Researcher: A glutamate set in a strand between isoleucines marks this site on our target, an RND efflux pump membrane fusion protein barrel-sandwich domain-containing protein from Bacteroidota. The binder is a nanobody.

The target sequence: MKELILIVEIIFLETARESFNFPINNSIRLSFWIPNDVISTFSEIQVQNKNIDIGKTEIVKINLVERDFLVNRIKKGVEFRIGIFPKEVALGKVLEVQSN

The starting nanobody: EVQLVESGGGVVQPGGSLRLSCAASGFTISDHIMYWYRQAAGIERELIASISSSGFTYYVDSVKGRFTISRDNSENTMYLQMNSLRAEDTGLYYCAASAEGYSRDGSLKYYWGQGTLVTVSS

A model of the two together, with the target as the first chain:
């Protein structure tokens, strides 16, 4: 499967407290999806050398598996959701798509 | 009351340099992501550079190597050093900061400055 590396803005929602202790300081694996989609993909949120607090926007890298439903859809400015599909624990926006 | 005030815009020849400043009040810039956006006539605002609360920087390709974002936390001020300016860099330059929370539709929220005009012309 093909992977993408994204530079993103991300904010963790209060619902994330049910699953995580904050601040998050290690990489975490969660589902990634575009709003209104009925399917998601696997992602890893890279938190290297950062402390991510709930409710604060941060810039991070995300590795995601580019499944067929995502081909040509992930680009600068795209909004996305993170969580245990369909339950959101974070919101985000793509700043850059890097080739792997 | 949150306020962002840009300064340093002006008219410059191609190849020239300008340094923009963004003075913030009502919040501490080191706790937020700080951004520079640019708006050319007839186009939506575009992000051009950002600096995270931890100091990591991001630049769009069109300005990489020419523009440098920085901040002085003791002065609560962000800067944009713009070198090797081109005609296509002409536009209104806005500073912005990440705001707490998010909008009902799930969009990120920002504080905005008023903009400072940069004109690059021969």
């Amino acid at each position: 499967m093909k992977e993408l590396i994204l530079i993103v803005e991300i904010i963790f929602l209060e619902t994330a407290r049910e699953s995580f202790n904050f601040p998050i300081n290690n990489s975490i694996r969660l589902s990634f999806w575009i709003p209104n989609d009925v399917i998601s993909t696997f992602s890893e949120i890279q938190v290297q050398n950062k402390n991510i607090d709930i409710g604060k926007t941060e810039i991070v890298k995300i590795n995601l598996v580019e499944r067929d439903f995502l081909v040509n859809r992930i680009k600068k400015g795209v909004e996305f959701r993170i969580g245990i599909f369909p339950k959101e624990v974070a919101l985000g926006k793509v700043l850059e798509v890097q080739s792997n | 009351e949150v306020q962002l005030v840009e300064s340093g815009g002006g008219v410059v020849q191609p190849g020239g340099s300008l340094r923009l400043s963004c003075a913030a009040s009502g919040f501490t810039i080191s706790d937020h992501i700080m951004y520079w956006y640019r708006q050319a006539a007839g186009i939506e605002r575009e992000l051009i550079a950002s600096i995270s609360s931890s100091g990591f920087t991001y630049y769009v390709d069109s300005v990489k190597g020419r523009f440098t974002i920085s901040r002085d936390n003791s002065e609560n001020t962000m800067y944009l050093q713009m070198n090797s300016l081109r005609a296509e860099d002409t536009g209104l330059y806005y500073c912005a900061a990440s705001a707490e929370g998010y909008s009902r539709d799930g969009s990120l929220k920002y504080y905005w400055g008023q903009g400072t005009l940069v004109t690059v012309s021969s």

How do they meet?

Modeller: All structures and binding effects here are inferred by computation, not measured. Numbering is sequential along each chain, with no antibody scheme. That glutamate is target Glu9, which hydrogen-bonds to binder Tyr35 and Tyr110. Binder Ile33 lies against target Thr57, Glu58 and Ile59, while CDR3 reaches the target's nonpolar Ile11, Leu13 and Leu91.

Researcher: The first step combines F56I in CDR2 with G101E and Y102I in CDR3. Does the binder attach better than before?

Modeller: No, it is predicted to attach far less well. Originally, binder Tyr102 rests on target Leu13 and Leu91, while binder Phe56 and Gly101 only graze the surface. The variant has no reliable placement, so no single replacement can be blamed. The starting design remains the current lead.

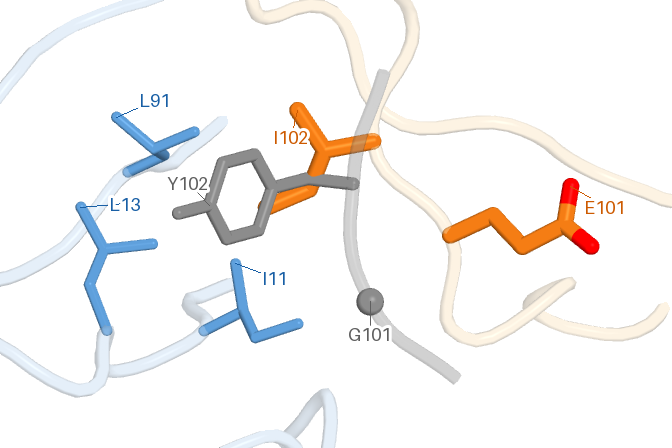
Y102I and G101E, with old side chains gray, new ones orange, and target Ile11, Leu13 and Leu91 blue. These views use one predicted model apiece and draw its polar contacts as dashes; some don't hold up in repeat predictions, and the text doesn't count them.

Researcher: Do Y35I in CDR1, S53F in CDR2 and S98M in CDR3 leave binding intact?

Modeller: No, they severely impair predicted binding. Binder Tyr35 and Ser53 hydrogen-bond to target Glu9 and Glu58 respectively, and binder Ser98 skims target Thr57. Removing hydroxyls that suit those carboxylates may be costly, but the new contacts are uncertain and the effects inseparable.

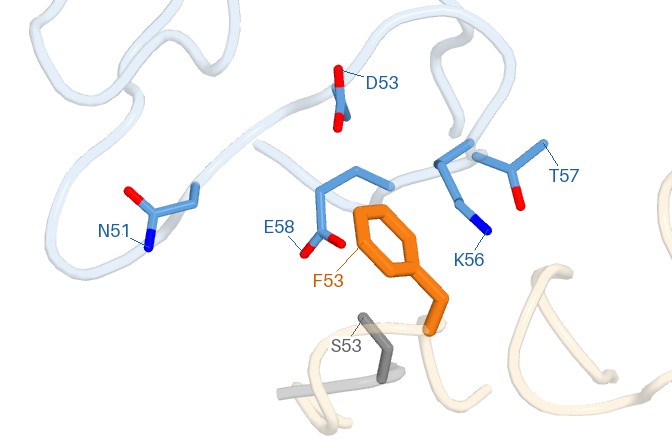
S53F with target Lys56, Thr57 and Glu58 among the residues shown.

Researcher: How does I33K, in CDR1, fare against the current lead?

Modeller: It fares far worse in the prediction. Isoleucine fits against target Thr57, Glu58 and Ile59, whereas lysine yields no dependable complex. Although target glutamates are nearby, I infer that compact nonpolar packing suits this spot better than a long, charged side chain.

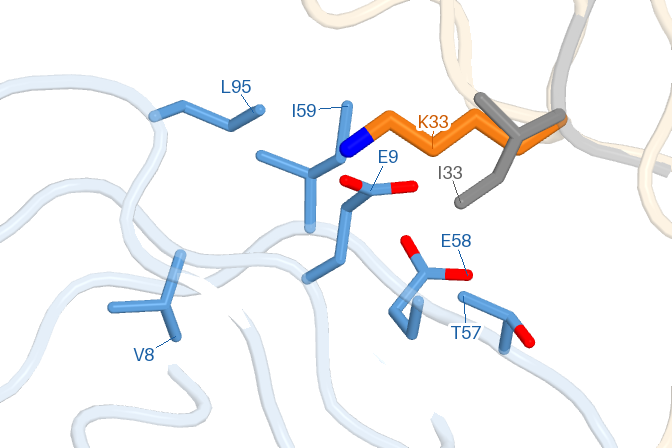
I33K laid onto the earlier design's pose, with target Glu9, Thr57, Glu58 and Ile59.

Researcher: Does the nanobody bind better with I33P, F56I and Y110D?

Modeller: No, computed binding is much worse, and the docking is unresolved. Besides changing binder Ile33 and Phe56, this removes the CDR3 tyrosine that hydrogen-bonds to target Glu9 and Lys93. Aspartate might repel that glutamate, and proline might distort CDR1, but neither is tested alone.

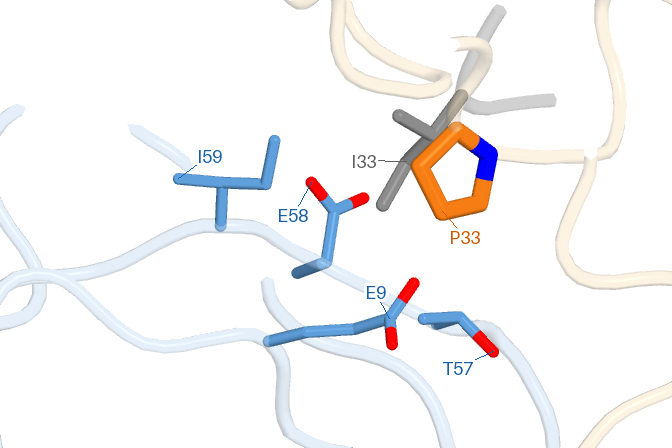
I33P beside target Glu9, Thr57, Glu58 and Ile59.

Researcher: After Y102V alone, does the binder attach better?

Modeller: Yes, it is predicted to attach better. Valine keeps the tyrosine's contacts with target Leu13 and Leu91 and adds target Ile11. A small branched side chain may nestle more closely into this aliphatic patch than a ring does. Y102V is carried forward.

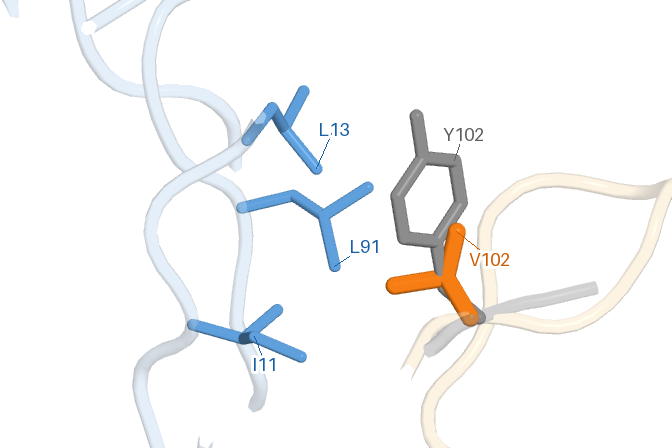
Y102V with target Ile11, Leu13 and Leu91.

Researcher: Does adding F56Y in CDR2, with E100N and G101K in CDR3, leave binding intact?

Modeller: Yes, and it improves modelled binding. In the current lead, binder Phe56 lies on target Ile59; tyrosine reaches target Lys50 too. Binder Glu100 only brushes target Gly55, whereas asparagine sits against target Lys56 and hydrogen-bonds to the backbone of target Thr57. Binder Lys101 gives up glycine's backbone hydrogen bond with target Gly55 and just grazes target Ile11.

Elsewhere, binder Asp105 gains a backbone hydrogen bond to target Arg81, and binder Ser107 bonds to target Glu79, while binder Val102 leaves target Leu13. The loop seems to resettle, though this step cannot apportion credit. All three replacements join the current lead.

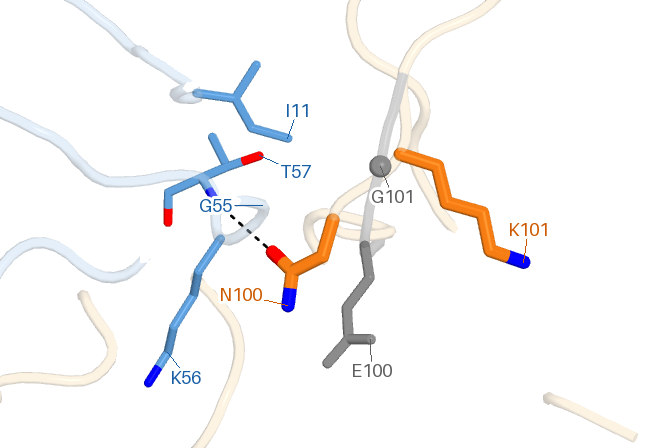
E100N and G101K with target Ile11, Gly55, Lys56 and Thr57.

Researcher: How does a variant with S53E, S98Y and L108F fare by comparison?

Modeller: It is predicted to fare much worse, with no trustworthy bound arrangement. In the current lead, binder Ser53 bonds to target Glu58, binder Ser98 contacts target Thr57, and Leu108 in CDR3 covers target Glu9 and Ile11. Repulsion between glutamates or crowding by the new rings could be responsible.

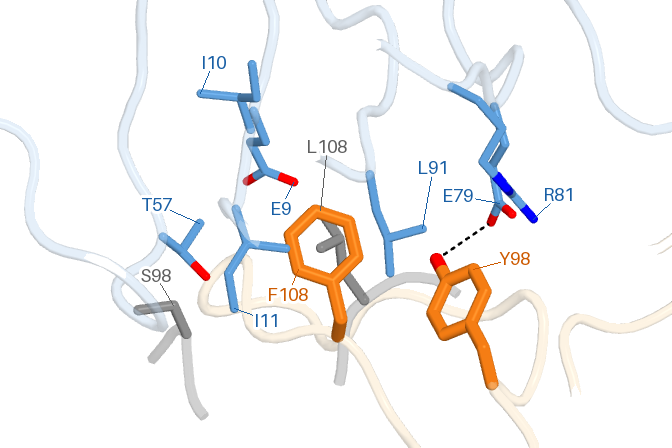
L108F and S98Y amid target residues including Glu9, Ile11, Thr57 and Leu91.

Researcher: Does the nanobody bind better with S107A, in CDR3?

Modeller: No, expected binding is about the same. Alanine loses serine's hydrogen bond to target Glu79 and hardly reaches that residue. The bond apparently adds little, perhaps because water can substitute. The current lead keeps serine.

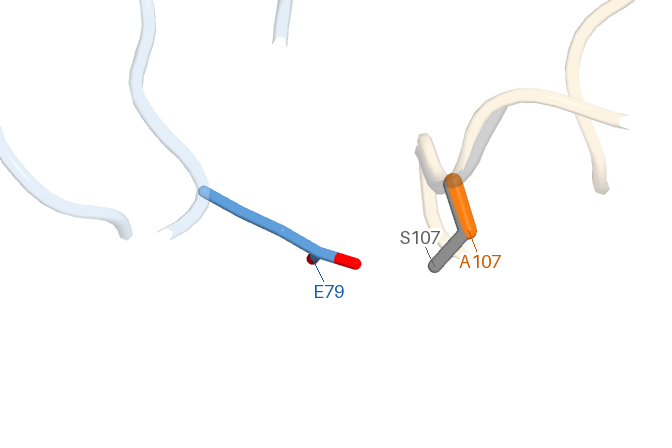
S107A beside target Glu79.

Researcher: After the reversal Y56F, does the binder attach better?

Modeller: No, it is modelled to attach about as before. Tyrosine lies against target Lys50 and Ile59, while phenylalanine only skims the latter. The hydroxyl seems dispensable, suggesting that the earlier gain comes mainly from E100N, G101K or both. Tyrosine stays.

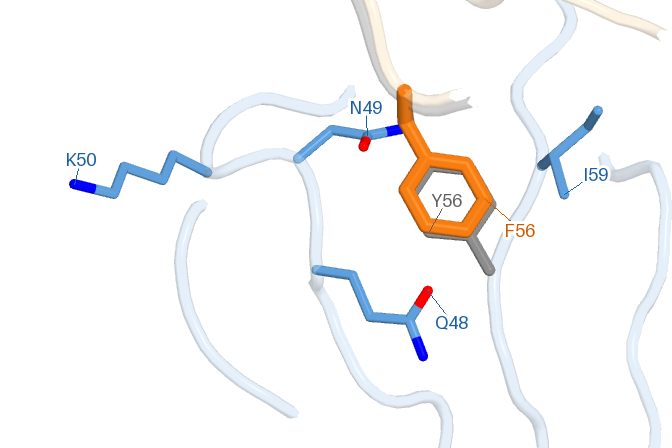
Y56F with target Gln48, Asn49, Lys50 and Ile59.

Researcher: Do Y58N, N100F and L108I leave binding intact?

Modeller: No, they greatly impair computed binding, leaving the new contacts unknown. In the current lead, Tyr58 in CDR2 rests on target Ile7 and hydrogen-bonds to target Glu96. This step removes that ring and the amide of binder Asn100, and alters the branching over target Glu9 and Ile11. Any of these could matter.

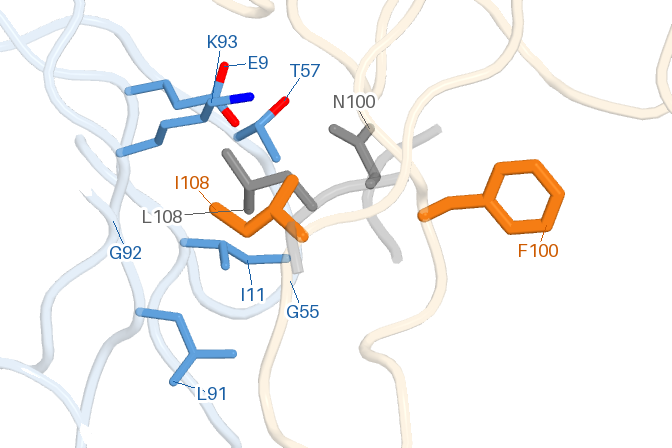
L108I and N100F with target residues including Glu9, Ile11, Gly55 and Thr57.

Researcher: How does N100S fare on its own?

Modeller: It fares far worse, according to the prediction. Asparagine contacts target Lys56 and bonds to the backbone of target Thr57; with serine, the binder cannot be placed reliably. Serine is polar too, but may be too short to make the same connection.

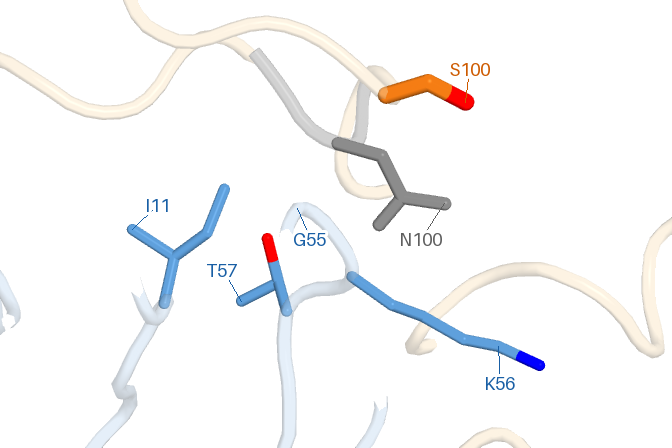
N100S near target Ile11, Gly55, Lys56 and Thr57.

Researcher: Does the nanobody bind better with N100K?

Modeller: No, predicted binding is far worse, without a credible complex. Lysine has length but lacks the amide, and brings positive charge toward target Lys56. Together with serine, it suggests that the backbone of target Thr57 favors asparagine's particular reach and bonding geometry.

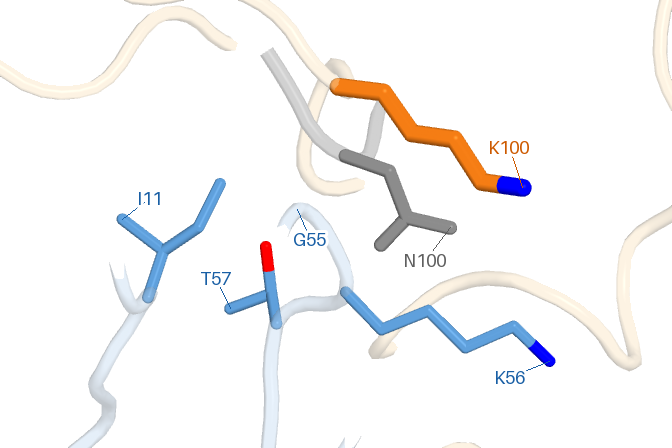
N100K near target Ile11, Gly55, Lys56 and Thr57.

Researcher: After Y35K, V102I and S107D, does the binder attach better?

Modeller: No, it is expected to attach much less well, and its position is uncertain. Lysine could pair with target Glu9 but sacrifices the ring lying against it. Isoleucine adds bulk where valine meets target Ile11 and Leu91, and aspartate puts a like charge near target Glu79. Their contributions cannot be separated.

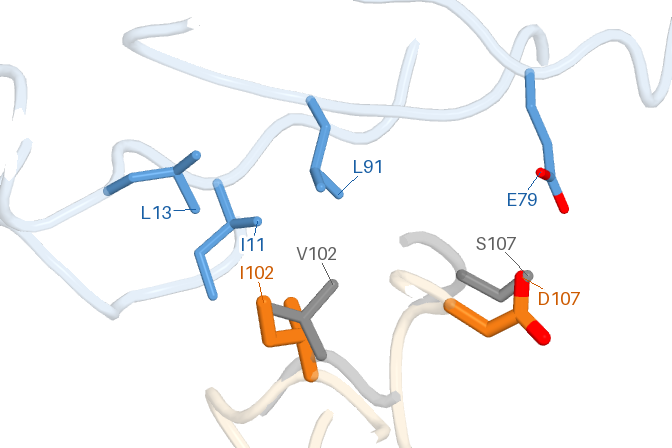
V102I and S107D with target Ile11, Leu13, Glu79 and Leu91.

Researcher: Do S50V and S52R in CDR2, together with K101I, leave binding intact?

Modeller: No, they sharply impair predicted binding. Both serines make only glancing contact. Binder Val50 now rests on target Ile59, while binder Arg52 forms a salt bridge with target Glu58, lies against target Lys50 and Ile59, and bonds to the latter's backbone. Binder Ile101, like lysine, scarcely meets target Ile11.

The added contacts do not explain the decline. Possible costs are arginine's closeness to the positive charge of target Lys50 and the lost bond from binder Ser107 to target Glu79, though S107A suggests that loss is minor.

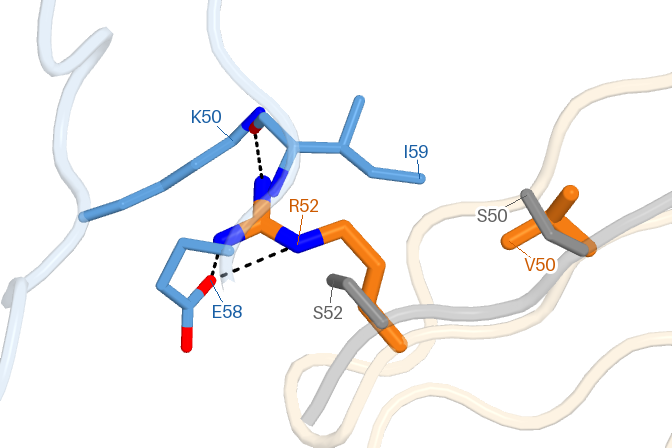
S52R and S50V with target Lys50, Glu58 and Ile59.

Researcher: How does S54I, in CDR2, fare against the current lead?

Modeller: It fares about equally in the model. Serine brushes target Lys50, and isoleucine makes fuller contact, but covering a flexible lysine may bring little reward. The replacement is not kept.

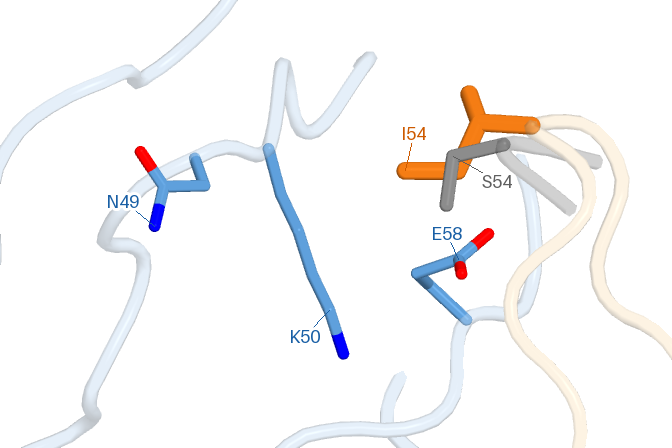
S54I beside target Asn49, Lys50 and Glu58.

Researcher: Does the nanobody bind better with Y56D, N100F and Y110R?

Modeller: No, modelled binding is far worse, with no clear bound position. The binder loses the ring over target Lys50 and Ile59, the amide at target Thr57, and the tyrosine bridging target Glu9 and Lys93. Losing binder Asn100 might suffice, given its single replacements, so the other changes cannot be judged individually.

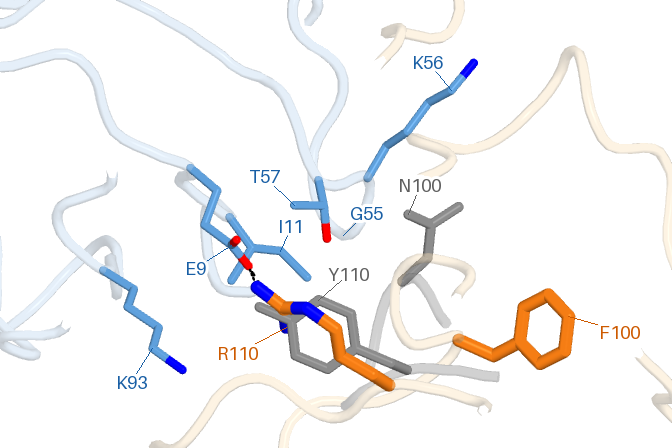
Y110R and N100F with target residues including Glu9, Lys56, Thr57 and Lys93.

Researcher: Which design is best overall?

Modeller: The one carrying F56Y, E100N, G101K and Y102V. Its predicted binding is far better than the starting design's, with moderate confidence in the interface.

Its sequence: EVQLVESGGGVVQPGGSLRLSCAASGFTISDHIMYWYRQAAGIERELIASISSSGYTYYVDSVKGRFTISRDNSENTMYLQMNSLRAEDTGLYYCAASANKVSRDGSLKYYWGQGTLVTVSS

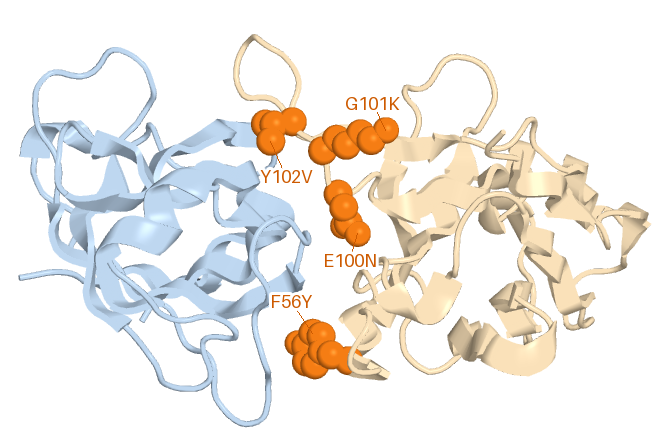
The whole final complex, with the target pale blue, the binder pale orange and side chains that differ from the start as orange spheres.

Researcher: What does this target want from a binder?

Modeller: The predictions most clearly favor three binder residues: nonpolar Ile33 against target Thr57, Glu58 and Ile59; Asn100, offering an amide to the backbone of target Thr57; and compact Val102 on target Ile11 and Leu91.

They also favor keeping binder Tyr35 and Tyr110 hydrogen-bonded to target Glu9, binder Leu108 over target Ile11, and the hydroxyls of binder Ser53 and Tyr58 at target Glu58 and Glu96 respectively. That evidence is weaker, since these change only in combinations. Binder positions 54, 56 and 107 tolerate isoleucine, phenylalanine and alanine respectively.

The predictions argue against lysine at binder position 33 and serine or lysine at 100, and more tentatively against placing like charges together or bulky residues where small ones already fit. They favor side chains matched in size and chemistry, since extra contacts alone do not ensure better predicted binding.